Designing a minibinder for prefoldin subunit 6

The target is prefoldin subunit 6 from Bdelloidea.

Target sequence: MAPDLNKKLEDEVEKYRLTQNEMKKFVTQQQQLFITKTENDFVKQEFENLDSDSVIYKLVGPVLVKQELGEGKETVEKRLVYCEGELKRLAALMKDTEKKLEIHREVIAKIQQQIAANK

Starting binder sequence: SEEEEEILRLAADAVREADRRLAALGFPSYFGSDAADSPDAPEYIVVVTPTPLSDDLLLVRITVFAFAPSGRAARARAEAIVRRSQ

Structure prediction before any mutation:
């Protein structure tokens, strides 16, 4: 009886720790995406403030090819939309992971109460 | 024109310098062996902004934007004075 409760506690604590590690990975990914978004926001602001006399080129192979301003802006905007979508997806995953952590904490507390009742 | 050709040479030089700096920071080099043919090579967009200084001289500001495959972005700037056409 008592060995089963101690084993259940150990198992649930390990599940809790694995879920914590998953959350840490999501937080790291979120931080990296936020940095990328911030970098691309600055680039977008620079494109929006360009002089009418500015000329834009894209490097294609060894050659600079003239581009329209709108093409450059579209590239940056697509990157921003992707970043926002990924941040939203991660926020949902992190919310679900927080729920899992809460459930593990509740199970741990119940097992601890059962152990204490047996003493 | 001669002015345009000089500006493009300056822009190409600025891109190569930016690529060397980013490679030192751990980004894949665009101008390494076969890297330019790779879809994993960084993308470069170059903005050239000329500003007249006089009837004969033009200040050319060059901003190089690098976009790594990871999604990270970087900037490098260069300036040069170029003789104006006409």
């Amino acid at each position: 009886m008592a060995p089963d409760l101690n084993k259940k506690l150990e198992d649930e604590v390990e599940k809790y720790r694995l879920t914590q590690n998953e959350m840490k990975k999501f937080v790291t990914q979120q931080q990296q995406l936020f940095i990328t978004k911030t970098e691309n926001d600055f680039v977008k602001q620079e494109f929006e403030n360009l002089d009418s006399d500015s000329v834009i080129y894209k490097l294609v192979g060894p050659v600079l090819v003239k581009q329209e301003l709108g093409e450059g802006k579209e590239t940056v905007e697509k990157r921003l939309v992707y970043c926002e979508g990924e941040l939203k997806r991660l926020a949902a995953l992190m919310k679900d992971t927080e729920k899992k952590l809460e459930i593990h904490r509740e199970v741990i507390a119940k097992i601890q109460q059962q152990i204490a009742a047996n003493k | 024109s001669e002015e345009e050709e000089e500006i493009l040479r300056l822009a190409a030089d600025a891109v190569r310098e930016a690529d060397r700096r980013l490679a030192a920071l751990g980004f894949p080099s665009y101008f390494g062996s076969d890297a330019a043919d790779s879809p994993d090579a960084p993308e470069y967009i170059v903005v050239v902004t000329p500003t007249p200084l006089s009837d004969d001289l033009l200040l050319v500001r060059i901003t190089v934007f690098a976009f790594a495959p990871s999604g990270r972005a970087a900037r490098a700037r260069a300036e040069a004075i170029v003789r104006r056409s006409q």

Every structure and outcome here is a prediction, and none rests on a binding measurement.

The first candidate puts tyrosine in place of the binder's Leu8, isoleucine in place of Ala12 and threonine in place of Val47. It ranks about level with the parent sequence, which is kept. On the binder's first helix, Tyr8 leaves target Tyr57 to hydrogen-bond to the backbone of target Leu64, which Ile12 also reaches. Thr47, in the first strand, meets target Leu50 as the similarly shaped valine does.

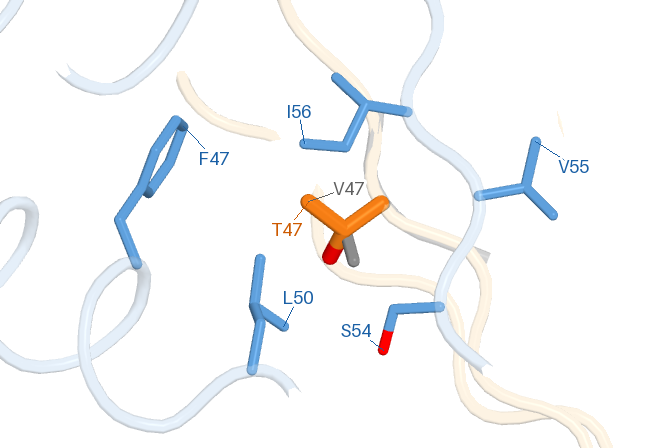
Threonine in place of Val47 near target Phe47 and Leu50, with the old side chain gray, the new one orange and target residues blue. Throughout, dashed lines are the polar contacts of just the one model drawn; the discussion ignores those that don't recur across predictions.

Phenylalanine in place of Tyr30, tyrosine in place of Arg72 and glycine in place of Ala73 together rank lower. Without a hydroxyl, the binder's loop residue 30 cannot hydrogen-bond to the backbone of target Gly61. In the third strand, Tyr72 lies against target Ile35 and Thr36 but gives up the salt bridge to target Glu39. Binder Arg75 picks up that bridge, apparently without making up the loss.

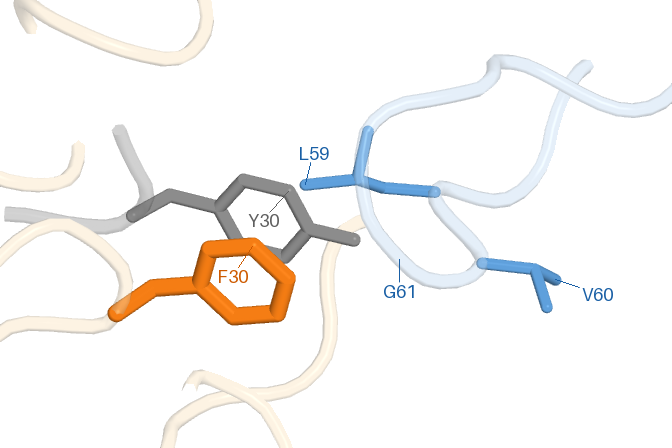
Phenylalanine in place of Tyr30, beside target Leu59, Val60 and Gly61.

With alanine in place of Pro42, isoleucine in place of Val48 and proline in place of Arg75, predicted affinity falls. Binder position 42 makes no lasting contact, and Ile48 keeps valine's contacts with target Val55 and Tyr57. Pro75 exchanges a salt bridge to target Glu46 for contact with target Phe42 and may strain its strand. Binder Glu43 also loses its bridge to target Lys58.

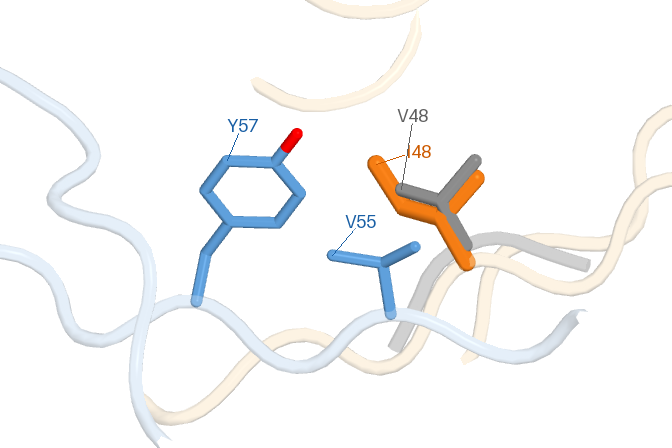
Isoleucine in place of Val48, with target Val55 and Tyr57.

Leucine in place of Ile45, isoleucine in place of Val47 and serine in place of Ala73 leave the ranking essentially unchanged, and the parent sequence stays. Both new first-strand side chains reach target Phe47, while Ser73 loses the backbone hydrogen bond to target Glu39. The gain and loss may cancel.

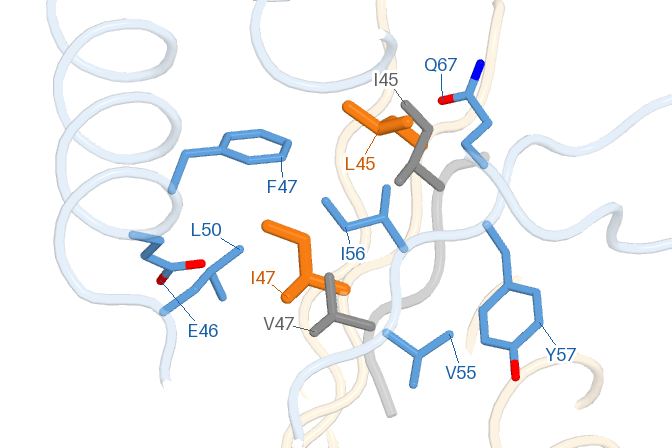
Leucine in place of Ile45 and isoleucine in place of Val47, near target Phe47, Leu50 and Ile56.

The next candidate has serine in place of Val15, tyrosine in place of Val46 and valine in place of Thr63. It ranks lower. Binder positions 15 and 63 lose only glancing contacts. Tyr46 keeps its backbone pairing with target Tyr57 and reaches target Leu64, but binder Tyr30 and Phe31 let go of target Gly61 and Leu59, respectively. The bulky ring may displace their loop.

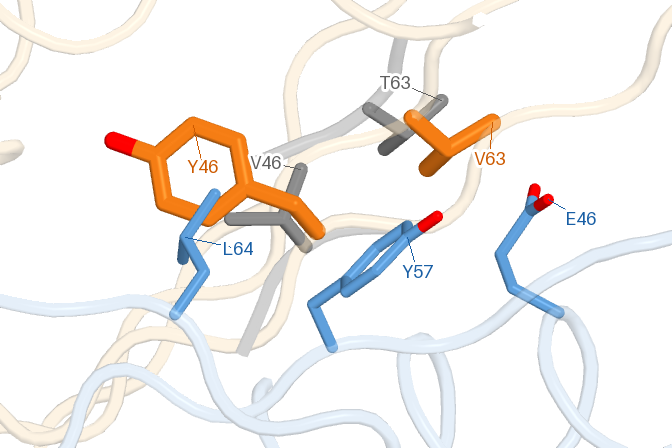
Tyrosine in place of Val46 and valine in place of Thr63, with target Glu46, Tyr57 and Leu64.

Leucine in place of Phe65, tyrosine in place of Phe67 and valine in place of Gly71 are expected to reduce affinity. The binder's second strand covers less of the target's helices: Leu65 loses target Glu46, and Tyr67 loses target Val43 and Val76. Val71 gains target Thr36 and Tyr82 but lacks glycine's backbone hydrogen bond to target Asn40.

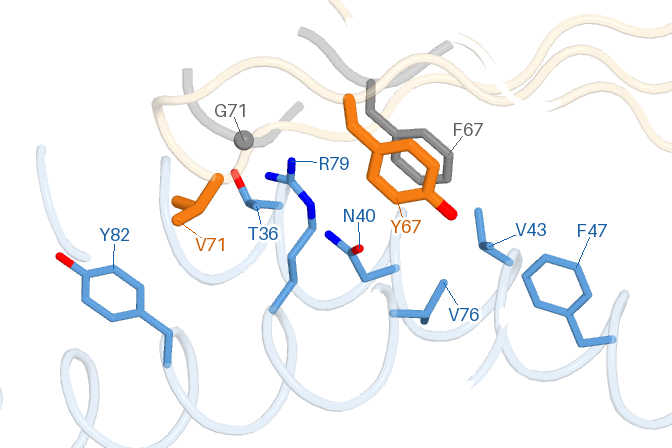
Tyrosine in place of Phe67 and valine in place of Gly71, near target Thr36, Asn40, Arg79 and Tyr82.

A candidate with phenylalanine in place of Tyr44, isoleucine in place of Thr49 and methionine in place of Arg72 ranks far lower. Phe44 preserves the contacts with target Leu59. Ile49, however, cannot hydrogen-bond to target Ser54, and uncharged Met72 leaves target Glu39 for Gln32 and Ile35. These polar losses are plausible causes, although binder Phe67 also slips off target Val43 and Val76.

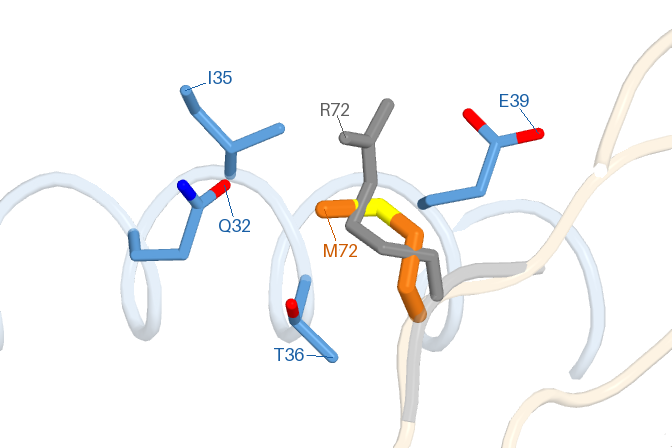
Methionine in place of Arg72, with target Gln32, Ile35, Thr36 and Glu39.

Leucine in place of Val46, lysine in place of Pro50 and tyrosine in place of Arg75 lower the ranking. Leu46 reaches target Leu64, while binder Leu8 and Phe31 lose target Tyr57 and Leu59, again suggesting crowding. Lys50 finds no steady partner, and Tyr75 turns the salt bridge with target Glu46 into a hydrogen bond.

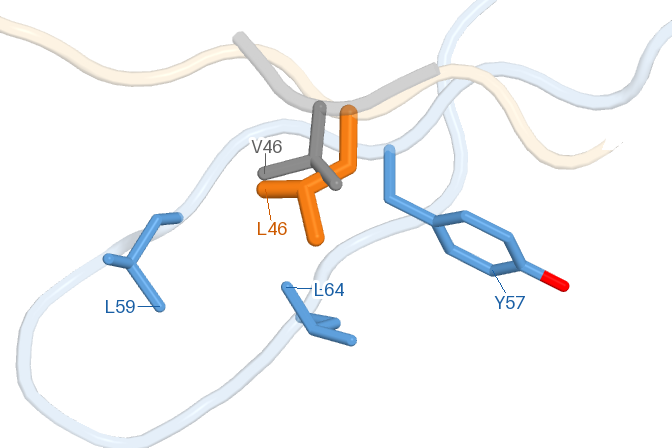
Leucine in place of Val46, among target Tyr57, Leu59 and Leu64.

Glutamine in place of Ala12 and leucine in place of Ala68 are expected to enhance affinity, and this candidate becomes the parent sequence. The two alanines only graze the target. Gln12 is long and polar enough to hydrogen-bond from the binder's helix to the backbone of target Pro62, and the backbone of Leu68 bonds to target Arg79. Either could account for the gain.

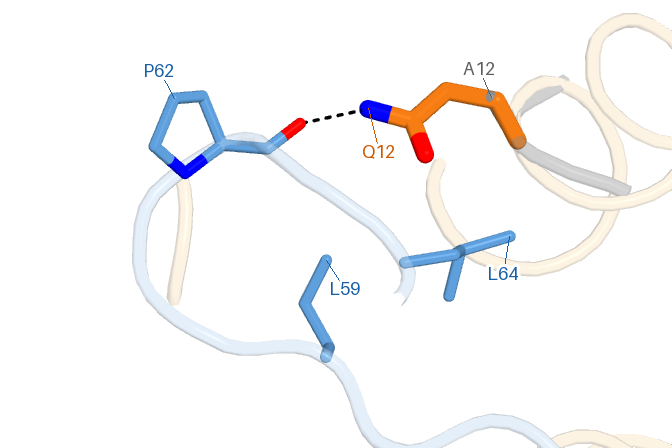
Glutamine in place of Ala12, with target Leu59, Pro62 and Leu64.

With isoleucine in place of Phe31 and isoleucine in place of Val48, the candidate ranks lower. The shorter Ile31 misses target Leu59, as does neighboring binder Tyr30. Ile48 retains valine's contacts, but binder Leu8 loses target Tyr57 and binder Gln12 loses its hydrogen bond. The aromatic ring at 31 may help seat this whole region.

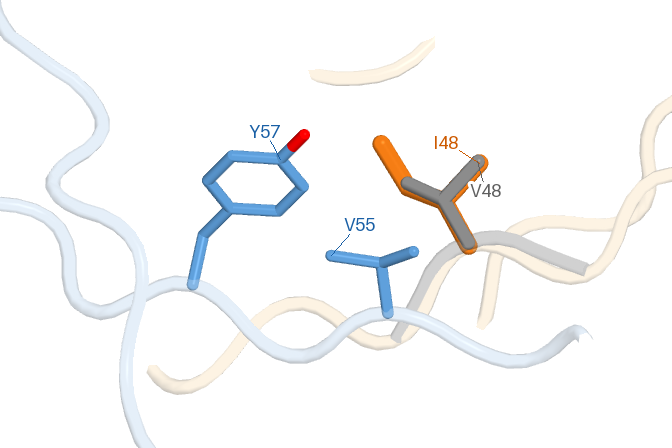
Isoleucine in place of Val48, beside target Val55 and Tyr57.

Alanine in place of Tyr44 and lysine in place of Arg75 reduce predicted affinity. Ala44 still pairs with target Leu59, and Lys75 keeps the salt bridge to target Glu46, though with less packing. Binder Tyr30 comes away from target Gly61, so the ring at 44 may support that loop.

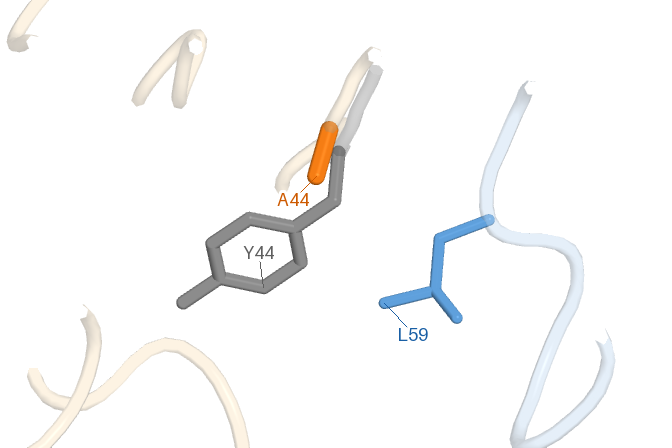
Alanine in place of Tyr44, next to target Leu59.

Glycine in place of Ala35, valine in place of Phe67 and valine in place of Ala73 give a candidate that ranks higher and is carried forward. Binder position 35 stays clear of the target. Val67 gives up most of phenylalanine's packing, but Val73 takes over contact with target Val43 while keeping its backbone bond to target Glu39. The smaller residue may make room for the larger. Binder Leu68 loses its bond to target Arg79, which therefore seems dispensable.

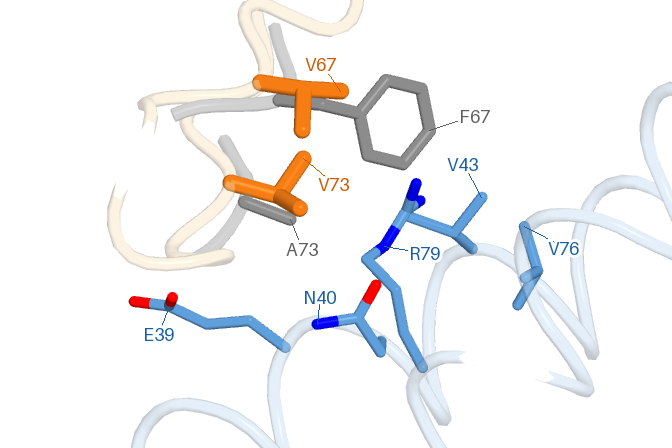
Valine in place of Ala73 and of Phe67, near target Glu39, Val43 and Arg79.

Leucine in place of Val46, glutamine in place of Arg72 and methionine in place of Arg77 rank below the new parent sequence. Removing these third-strand arginines breaks salt bridges to target Glu39 and Glu46, probably a poor fit for this acidic helix. Leu46 again reaches target Leu64, which binder Leu8 now loses.

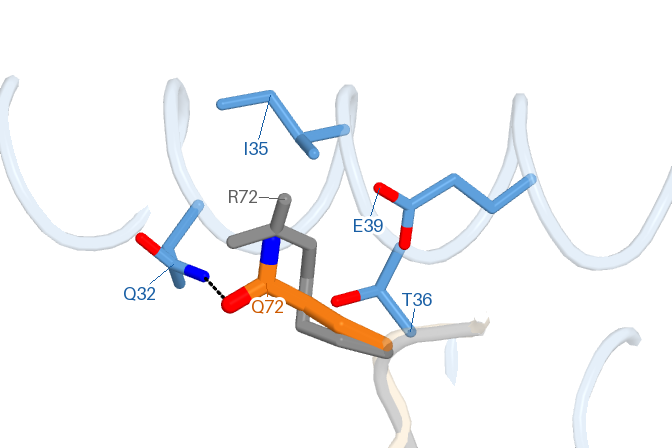
Glutamine in place of Arg72, with target Gln32, Ile35, Thr36 and Glu39.

Glutamate in place of Ala14, phenylalanine in place of Tyr44 and valine in place of Ala80 make no clear difference to the ranking and are not retained. Binder positions 14 and 80 make no stable target contact. Phe44 meets target Leu59 just as tyrosine does, suggesting that the hydroxyl is unnecessary and that the earlier steep drop with Phe44 came from its companion substitutions.

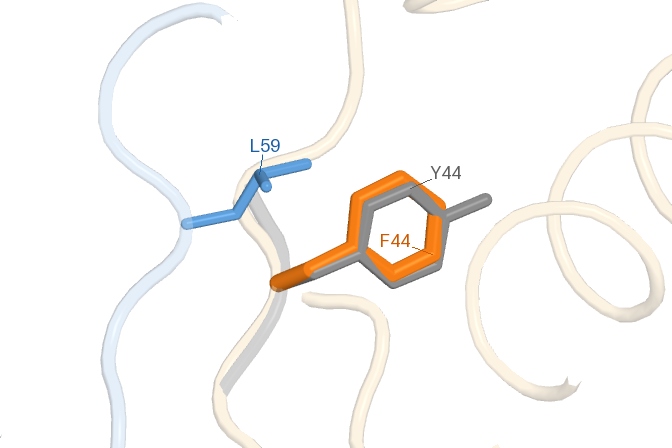
Phenylalanine in place of Tyr44, beside target Leu59.

With proline in place of Val47, arginine in place of Leu57 and valine in place of Arg75, the candidate ranks higher and takes over as the parent sequence. Pro47 stays against target Leu50, binder Ile45 picks up target Phe47, and Arg57 lies outside the interface. Val75 trades the salt bridge to target Glu46 for nonpolar contact with target Phe42, joined by binder Phe65. Covering that ring may help, but proline at 75 also reaches it in a lower-ranked candidate, so this contact alone is no explanation.

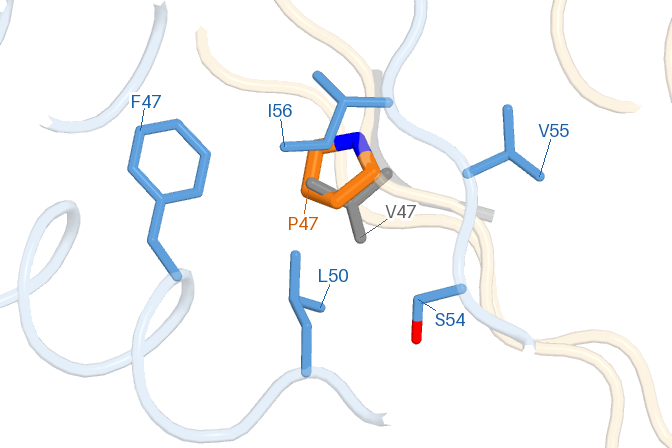
Proline in place of Val47, near target Phe47, Leu50 and Ile56.

Leucine in place of Phe31, asparagine in place of Arg72 and tyrosine in place of Val75 are expected to reduce affinity. Leu31 only brushes target Leu59, and binder Tyr30 loses target Leu59 and Gly61. Asn72 hydrogen-bonds to target Thr36 and Glu39 but lacks arginine's charge and packing. Tyr75 remains on target Phe42.

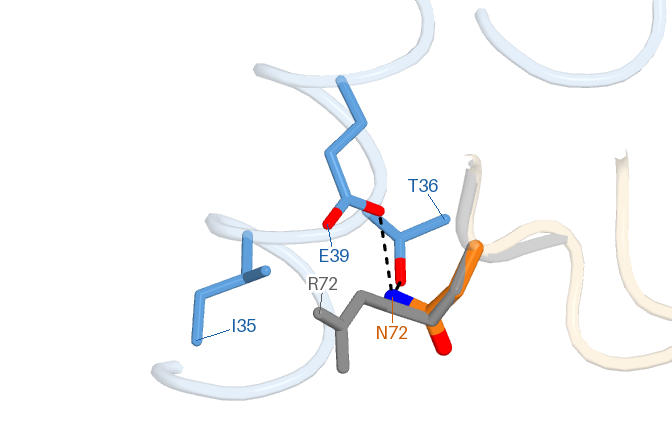
Asparagine in place of Arg72, with target Ile35, Thr36 and Glu39.

Methionine in place of Val15, arginine in place of Glu43 and alanine in place of Val67 rank far lower. The complex cannot be modelled reliably, so the new contacts are unknown. In the parent sequence, Glu43 forms a salt bridge with target Lys58 and Val67 rests on target Arg79. Reversing the charge near these basic residues could cause repulsion.

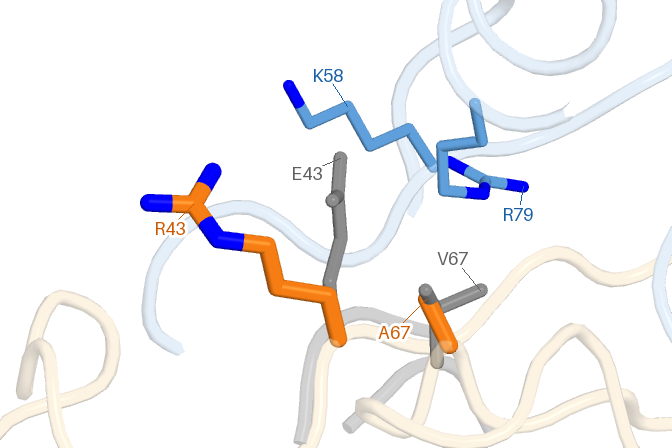
Alanine in place of Val67 and arginine in place of Glu43, laid onto the parent's pose beside target Lys58 and Arg79.

The best design is the candidate that introduces Pro47, Arg57 and Val75, and it also inherits Gln12, Gly35, Val67, Leu68 and Val73. It ranks far higher than the start, with a confidently predicted interface.

Final binder sequence: SEEEEEILRLAQDAVREADRRLAALGFPSYFGSDGADSPDAPEYIVPVTPTPLSDDRLLVRITVFAVLPSGRVAVARAEAIVRRSQ

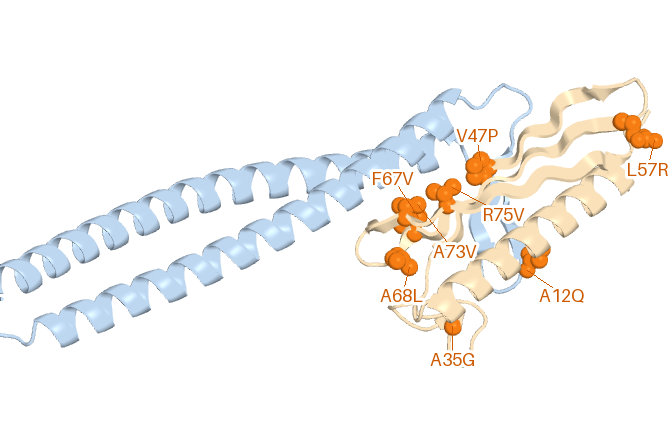
The final complex, with the target pale blue, the binder pale orange and side chains that differ from the start as orange spheres.

The predictions favor a binder strand whose positions 44, 46 and 48 pair backbone to backbone with target Leu59, Tyr57 and Val55. An aromatic ring suits binder position 44 and valine suits 46 and 48, where every candidate with a larger residue ranks lower. Around this strand, they favor binder Phe31 on target Leu59, an acid at 43 facing target Lys58, and hydrogen bonds from binder Gln12, Tyr30 and Thr49 to target Pro62, Gly61 and Ser54.

Along the target's helix, the predictions favor binder arginines at 72 and 77 for target Glu39 and Glu46, with Phe65 and compact valines at 73 and 75 covering target Phe42 and Val43. They disfavor removing Arg72, shrinking Phe31, stripping the hydroxyl from Tyr30 or Thr49, and placing a positive charge at binder position 43. Because substitutions always come in groups, each of these preferences is an inference.